Tuning a helical minibinder against a macro domain

The target is a macro domain-containing protein from the TACK group: MGSCNVQLVVGDITEFSGDAIVNPANIYMIMGGGVAGALRRKGGREIEDEARSRAPVPIGKAIATGAGRLKAKYVIHAPTVEEPGGASSPEKVYLAAKAALEVAAQLGVGSMAFPLMGAGVGGLSPEESLRAMMKAFREAAKCPNIYIYLLSSELLERLKGLL

The starting binder is an 87-residue miniprotein: MKIDMDKVKKELKQMNLEQLDAALAEFKRQLAASQENRRKTQKAIKENAGDGELVAALKELAGGYQYLIDAYGDLIAFTEILKEKAQ

Predicted complex (target, then binder):
């Protein structure tokens, strides 16, 4: 089933030192809260400035920017909501994850980190998020090594059976 | 610890620029407070590592502050968009 190597990782996604970090963006590319806010704070405003120069980016498309002061080479911005603070859905998460993989392929990256897209303020449970992301990963013919970052070992235990 | 995001965003859409500036300042204050409370909670987790029940409760509390940090960050961003559209 599918060629993607997917692992769950307990840790801070902003510290990922592989090739690309996926930002669960909005279509305006304003890096507000959650993972987006953490990436801007740790990596610098130039990440947001570059992404915004190409906004709007619709759900189902993604763009890559530099990663500023982050250890990764790229940030791949894939909208999961229209507006900051908006509600996501399994379909929006699936489309965002698929778009992120397409950009990763274009860049030739070997590794990428994902958060649980659409969870938290976006309203999906961790399980709903992971199932939607895994649908995109299983459909991909080729993909890099994928690391899904989780905030706790308790969440890892809940989710590991869904891979 | 949940914010009714749809209600708050609806209220923001009715505000003028002066009111949006005031809301933005308040959201920044709430973000800073939530960050400080999360740091205090993380410190308490470390200091009480031998008390499993207390640590579990503190981790839940830290999750609540993390939600607030994320939500206020999004409200700040949304308010900035509204200000741009009003110009």
């Amino acid at each position: 089933m599918g060629s993607c190597n997917v692992q769950l990782v307990v840790g801070d996604i902003t510290e990922f030192s592989g090739d690309a970090i996926v930002n669960p963006a909005n279509i305006y590319m304003i890096m507000g809260g959650g993972v987006a806010g953490a990436l801007r704070r740790k990596g610098g405003r130039e990440i947001e400035d570059e992404a915004r120069s190409r906004a709007p980016v619709p759900i189902g498309k993604a763009i890559a920017t530099g990663a500023g002061r982050l250890k990764a080479k790229y940030v791949i911005h894939a909208p999961t909501v229209e507006e900051p603070g908006g509600a996501s859905s399994p379909e929006k998460v699936y489309l965002a994850a698929k778009a992120a993989l397409e950009v990763a392929a274009q860049l030739g990256v070997g590794s990428m980190a994902f958060p649980l897209m659409g969870a938290g303020v976006g309203g999906l449970s961790p399980e709903e998020s992971l199932r939607a992301m895994m649908k995109a990963f299983r459909e991909a013919a080729k993909c890099p090594n994928i690391y899904i970052y989780l905030l706790s070992s308790e969440l890892l235990e809940r989710l590991k059976g869904l891979l | 610890m949940k914010i009714d995001m749809d209600k708050v965003k609806k209220e923001l859409k009715q505000m003028n620029l002066e009111q949006l500036d005031a809301a933005l300042a308040e959201f920044k204050r709430q973000l800073a407070a939530s960050q400080e409370n999360r740091r205090k909670t993380q410190k308490a987790i470390k200091e009480n590592a031998g008390d499993g029940e207390l640590v579990a409760a503190l981790k839940e509390l830290a999750g609540g502050y993390q939600y607030l940090i994320d939500a206020y960050g999004d409200l700040i961003a949304f308010t900035e968009i509204l200000k741009e559209k009003a110009q």

The site was mostly loops, where the target's glycines G33, G34 and G85 left backbone accessible among the nonpolar side chains of Y28, I30, P84 and V121. The target's R52, E83 and E154 supplied charge. The binder met this surface with M5 and K9 on its first helix and a stretch of its third helix from K59 to E84.

Every structure and outcome here came from a computer prediction, and none was measured at the bench. Each mutant was compared with the template, meaning the best design up to that point.

1. F78Y ranked about the same as the starting design. The binder's F78 had packed against the target's E83 and P84, whereas tyrosine kept only the E83 contact. The position seemed to tolerate a hydroxyl on the ring without profiting from it, and phenylalanine stayed.

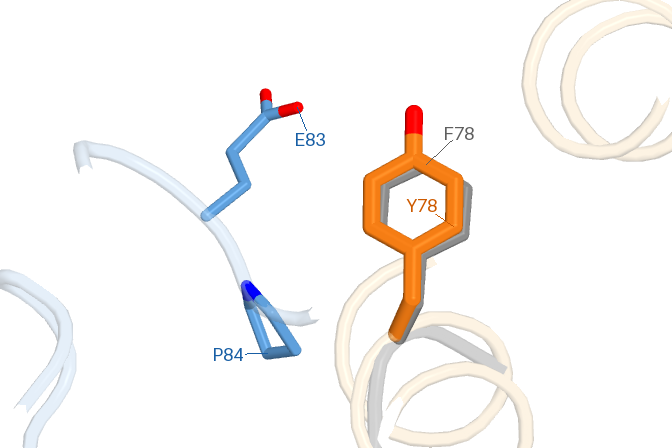
F78Y beside the target's E83 and P84, with the old side chain in gray, the new one in orange and target residues in blue. Throughout, dashed lines are the polar contacts of just the one model drawn; the text counts only contacts that most of the models share.

2. K9N was predicted to be harmless but no help. Asparagine kept the lysine's hydrogen bond to the backbone of the target's P84 and gave up its salt bridge to E83. The binder's K13 paired with E83 instead, which may have covered the loss. The template was unchanged.

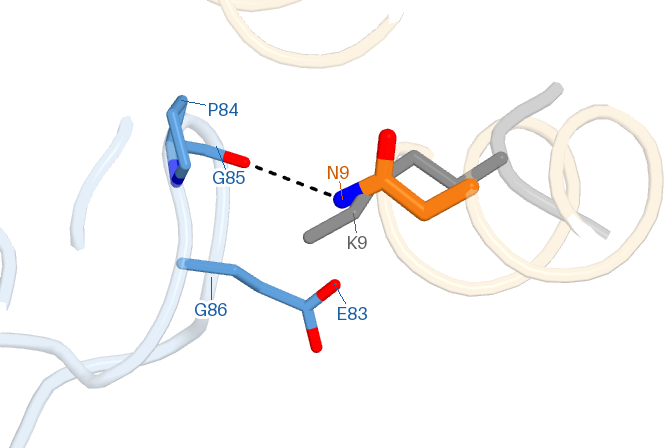
K9N with the target's E83, P84, G85 and G86.

3. I81Y outperformed the template in silico and replaced it. Isoleucine had touched the target's Y28, I30 and P84, while tyrosine packed only on I30. Elsewhere, the binder's K9 gained packing and K13 a salt bridge with the target's E83, while D70 lost its hydrogen bond to the target's G34 backbone and A77 left P84. A broad ring may have covered I30 better, although the small shifts elsewhere could also have contributed.

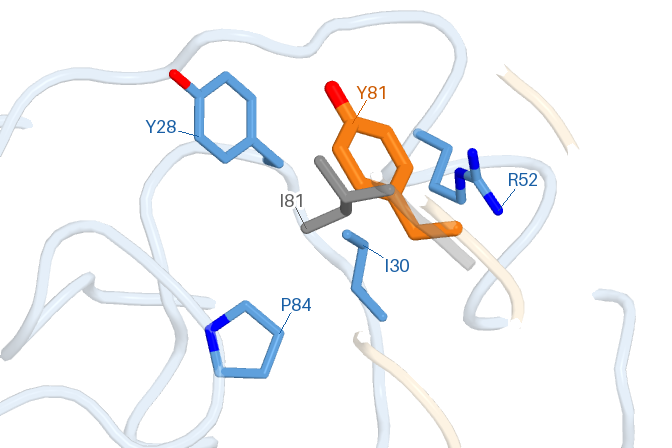
I81Y with the target's Y28, I30, R52 and P84.

4. A86M left predicted affinity essentially unchanged. Near the end of the binder's third helix, neither alanine nor methionine made steady contact with the target, so the longer side chain apparently had nothing to work with. It was not kept.

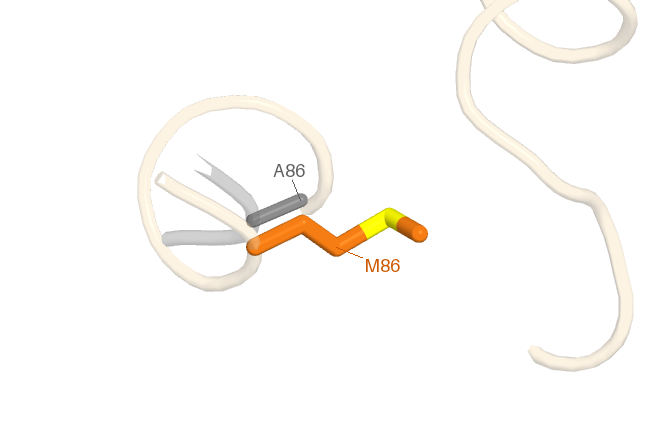
A86M, with no target residue near enough to be drawn.

5. M5R ranked far worse. The binder's methionine had rested against the target's G85 and V121, and with arginine the complex could not be modelled with confidence. A plausible cause was the cost of pushing a charged, well-hydrated group into a largely nonpolar spot.

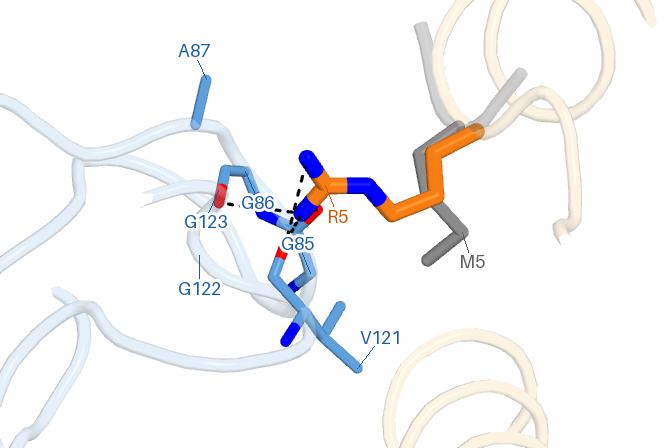
M5R with the target's G85, G86, A87, V121, G122 and G123.

6. With M5L, the modelled interface neither improved nor deteriorated appreciably. Leucine held on to the target's G85 but lost V121, and the binder's D70 regained its hydrogen bond to the target's G34 backbone. Another hydrophobic side chain therefore seemed an adequate substitute, though the template retained M5.

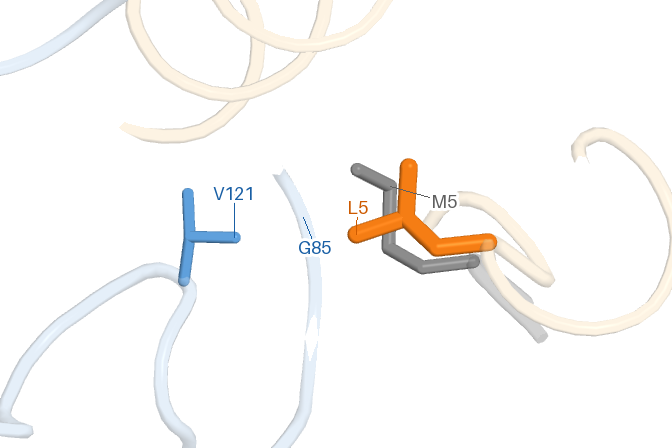
M5L with the target's G85 and V121.

7. Y81R sharply underperformed in silico. The ring that had lain on the target's I30 was gone, and no reliable binding arrangement emerged. Arginine was probably a poor partner for that hydrocarbon surface, and the target's nearby R52 may have repelled it as well.

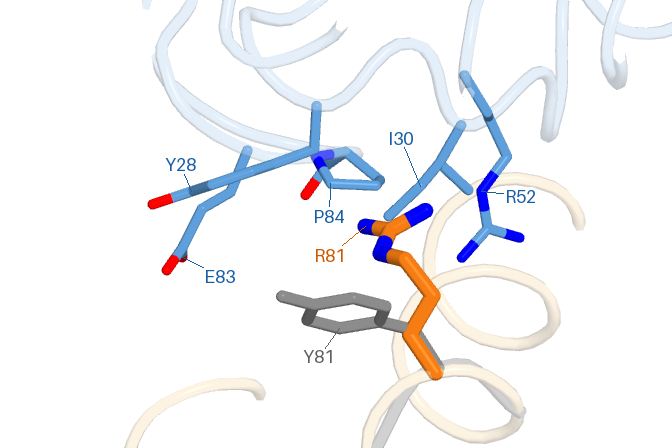
Y81R laid onto the earlier design's pose, with the target's Y28, I30, R52, E83 and P84.

8. F78E was predicted to be very harmful. It exchanged the ring's packing on the target's E83 and P84 for a negative charge close to E83, itself negative. The binder's A77 regained contact with P84, but lost packing and charge repulsion likely outweighed that.

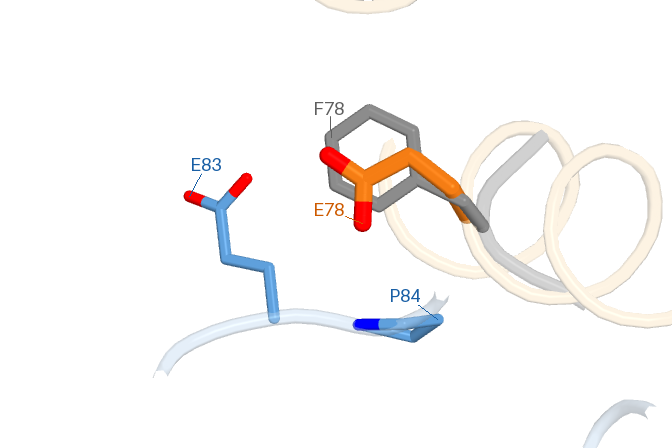
F78E with the target's E83 and P84.

9. Predicted affinity decreased steeply with M5K. Lysine still packed on the target's V121 and even formed hydrogen bonds to the backbone of G85 and V121, where methionine had only packed. Together with the arginine and leucine mutants, this suggested that such bonds could not repay the cost of taking a charge out of water here.

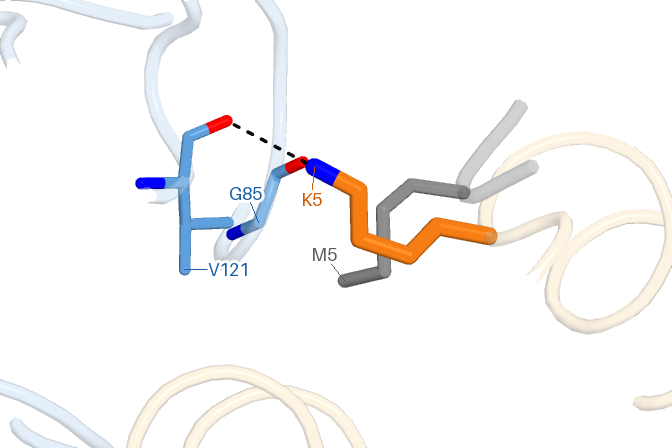
M5K with the target's G85 and V121.

10. D74A made the modelled interface deteriorate badly. From the binder's third helix, aspartate had hydrogen-bonded to the backbone of the target's G33 and G85 while packing on P84 and G85. Alanine only grazed these residues. Glycine leaves its backbone NH easy to reach, so a carboxylate bridging the two loops was probably a key anchor.

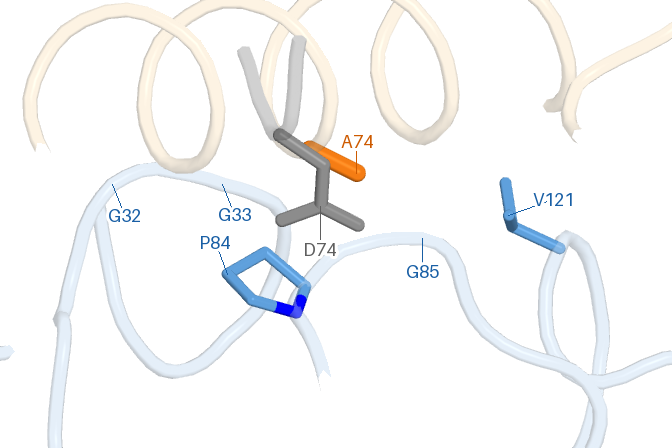
D74A with the target's G32, G33, P84, G85 and V121.

11. D74S also ranked much worse than the template. Serine brushed the target's G32, G33, P84, G85 and V121 without reproducing the aspartate's hydrogen bonds, and renewed packing of the binder's A77 on P84 did not rescue it. Polarity alone seemed insufficient, as a short hydroxyl has neither the reach nor the charge of a carboxylate.

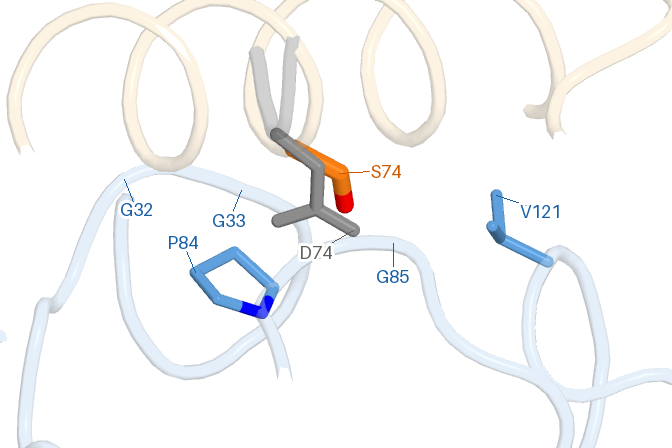
D74S with the target's G32, G33, P84, G85 and V121.

12. Y67M underperformed in silico. Methionine packed on the target's G120 and V121 just as tyrosine had, and the binder's D70 recovered its bond to the target's G34 backbone, so the contacts did not explain the decline. Perhaps a flat, rigid ring lay against this loop better than a flexible chain. Y67 stayed.

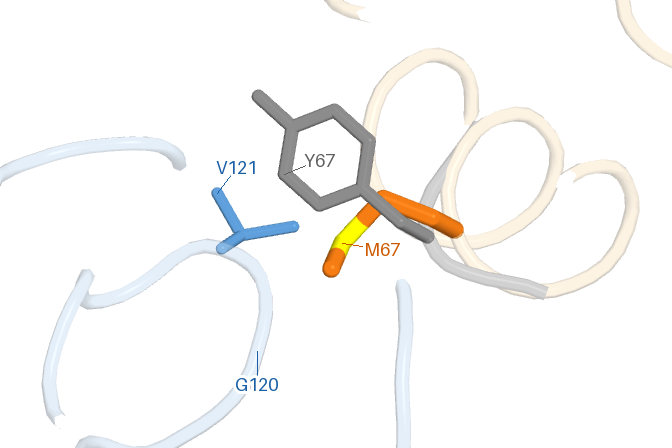
Y67M with the target's G120 and V121.

13. K9L increased predicted affinity and became the template. Lysine had packed on the target's E83, formed a salt bridge with it and hydrogen-bonded to the P84 backbone. Leucine dropped the polar interactions and packed on E83 and G85. With the binder's K13 already pairing with E83, the charge was probably dispensable, as K9N had suggested, and nonpolar packing may have been a better use of the position.

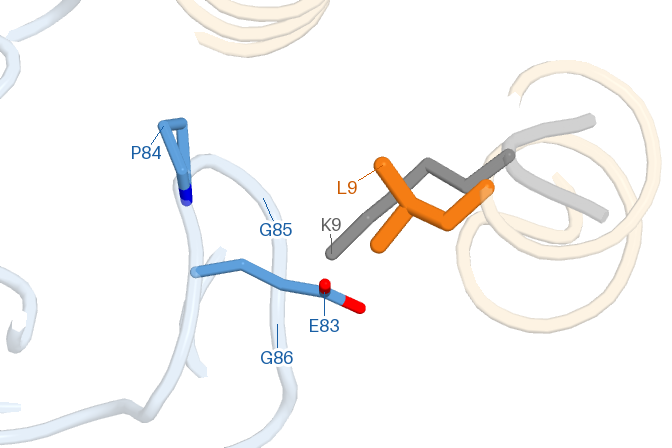
K9L with the target's E83, P84, G85 and G86.

14. Y81T ranked far below the new template. Threonine still touched the target's I30, and the binder's K59 added packing on the target's E154, so the contact pattern gave little warning. A small, partly polar side chain presumably covered much less of I30 than the ring had.

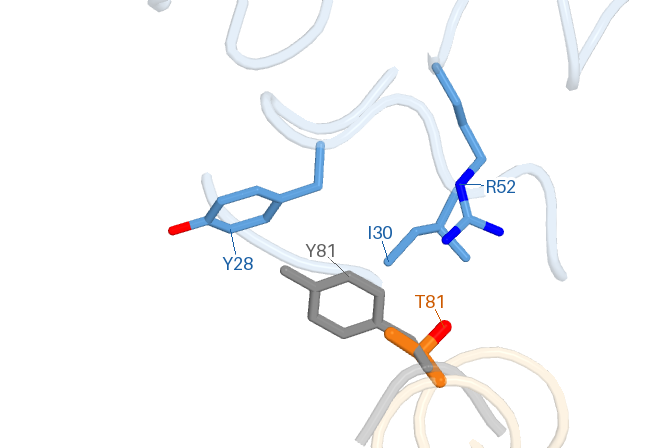
Y81T with the target's Y28, I30 and R52.

15. Y81W was predicted to be neutral. Tryptophan kept the tyrosine's packing on the target's I30 and extended it to Y28, with no clear benefit, so Y81 remained. Set beside isoleucine, threonine and arginine, this pointed to an aromatic face as the useful feature, with no need for the tyrosine hydroxyl.

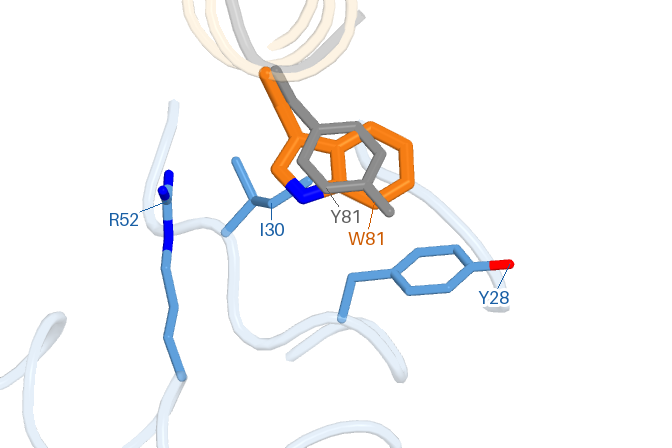
Y81W with the target's Y28, I30 and R52.

16. D74W caused a large decrease in predicted affinity. Tryptophan packed widely, on the target's M31, G32, G33, A36, P84, G85 and V121, but the aspartate's backbone hydrogen bonds vanished. The binder's L9 also came away from the target's E83 and G85. As with alanine and serine, losing the carboxylate was the likely problem, perhaps compounded here by crowding.

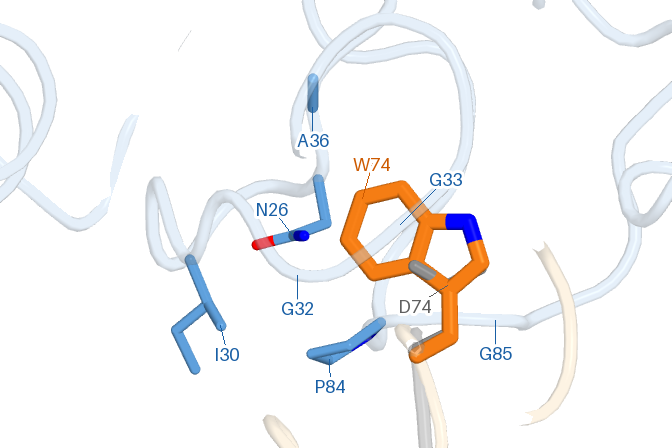
D74W with the target's N26, I30, G32, G33, A36, P84 and G85.

17. Under A71F, the modelled interface deteriorated severely. Like alanine, phenylalanine made only glancing contact with the target's V121. The binder's D70 regained its bond to the target's G34, but on the first helix M5 lost the target's V121 and L9 lost E83 and G85. The bulky ring may have nudged that helix out of place, and the change was discarded.

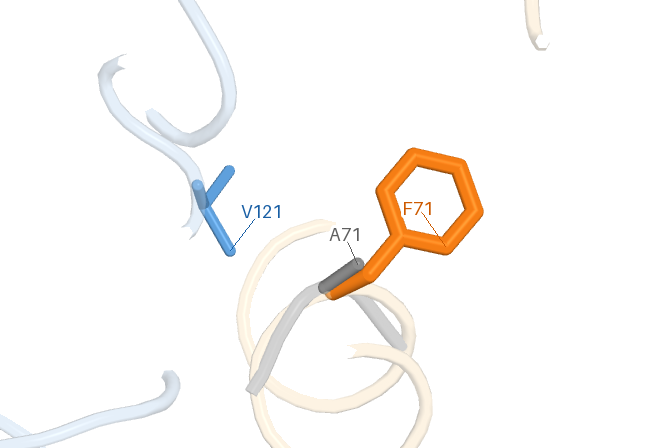
A71F beside the target's V121.

The best design overall carried K9L/I81Y. It ranked far better than the start, and its interface was predicted with confidence.

Its sequence was: MKIDMDKVLKELKQMNLEQLDAALAEFKRQLAASQENRRKTQKAIKENAGDGELVAALKELAGGYQYLIDAYGDLIAFTEYLKEKAQ

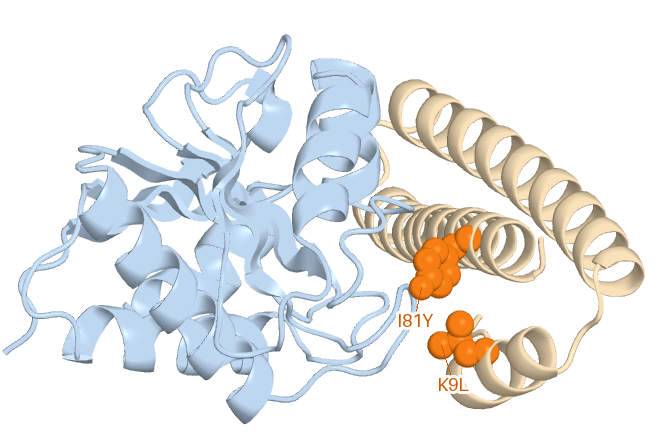
The whole final complex, with the target in pale blue, the binder in pale orange and the side chains that differ from the start as orange spheres.

For this target, the predictions favored an aspartate at binder position 74, bonded to the backbone of the target's G33 and G85 and surrounded by hydrophobic packing. On the third helix, that meant tyrosine at 67 against the target's G120 and V121, phenylalanine or tyrosine at 78 beside its E83, and tyrosine or tryptophan at 81 over its I30. On the first helix, it meant methionine or leucine at 5 and leucine at 9, both against the target's G85 loop. Salt bridges from the binder's K13, K59 and E84 to the target's E83, E154 and R52 completed the model, although none of those binder residues was varied.

The predictions disfavored positive charge at binder positions 5 and 81, negative charge at 78, a small polar residue at 81, methionine at 67, a bulky ring in place of A71 and every replacement tried for D74. Extra contacts were a poor guide on their own, and what seemed to count was whether each side chain's size and chemistry suited the surface it faced.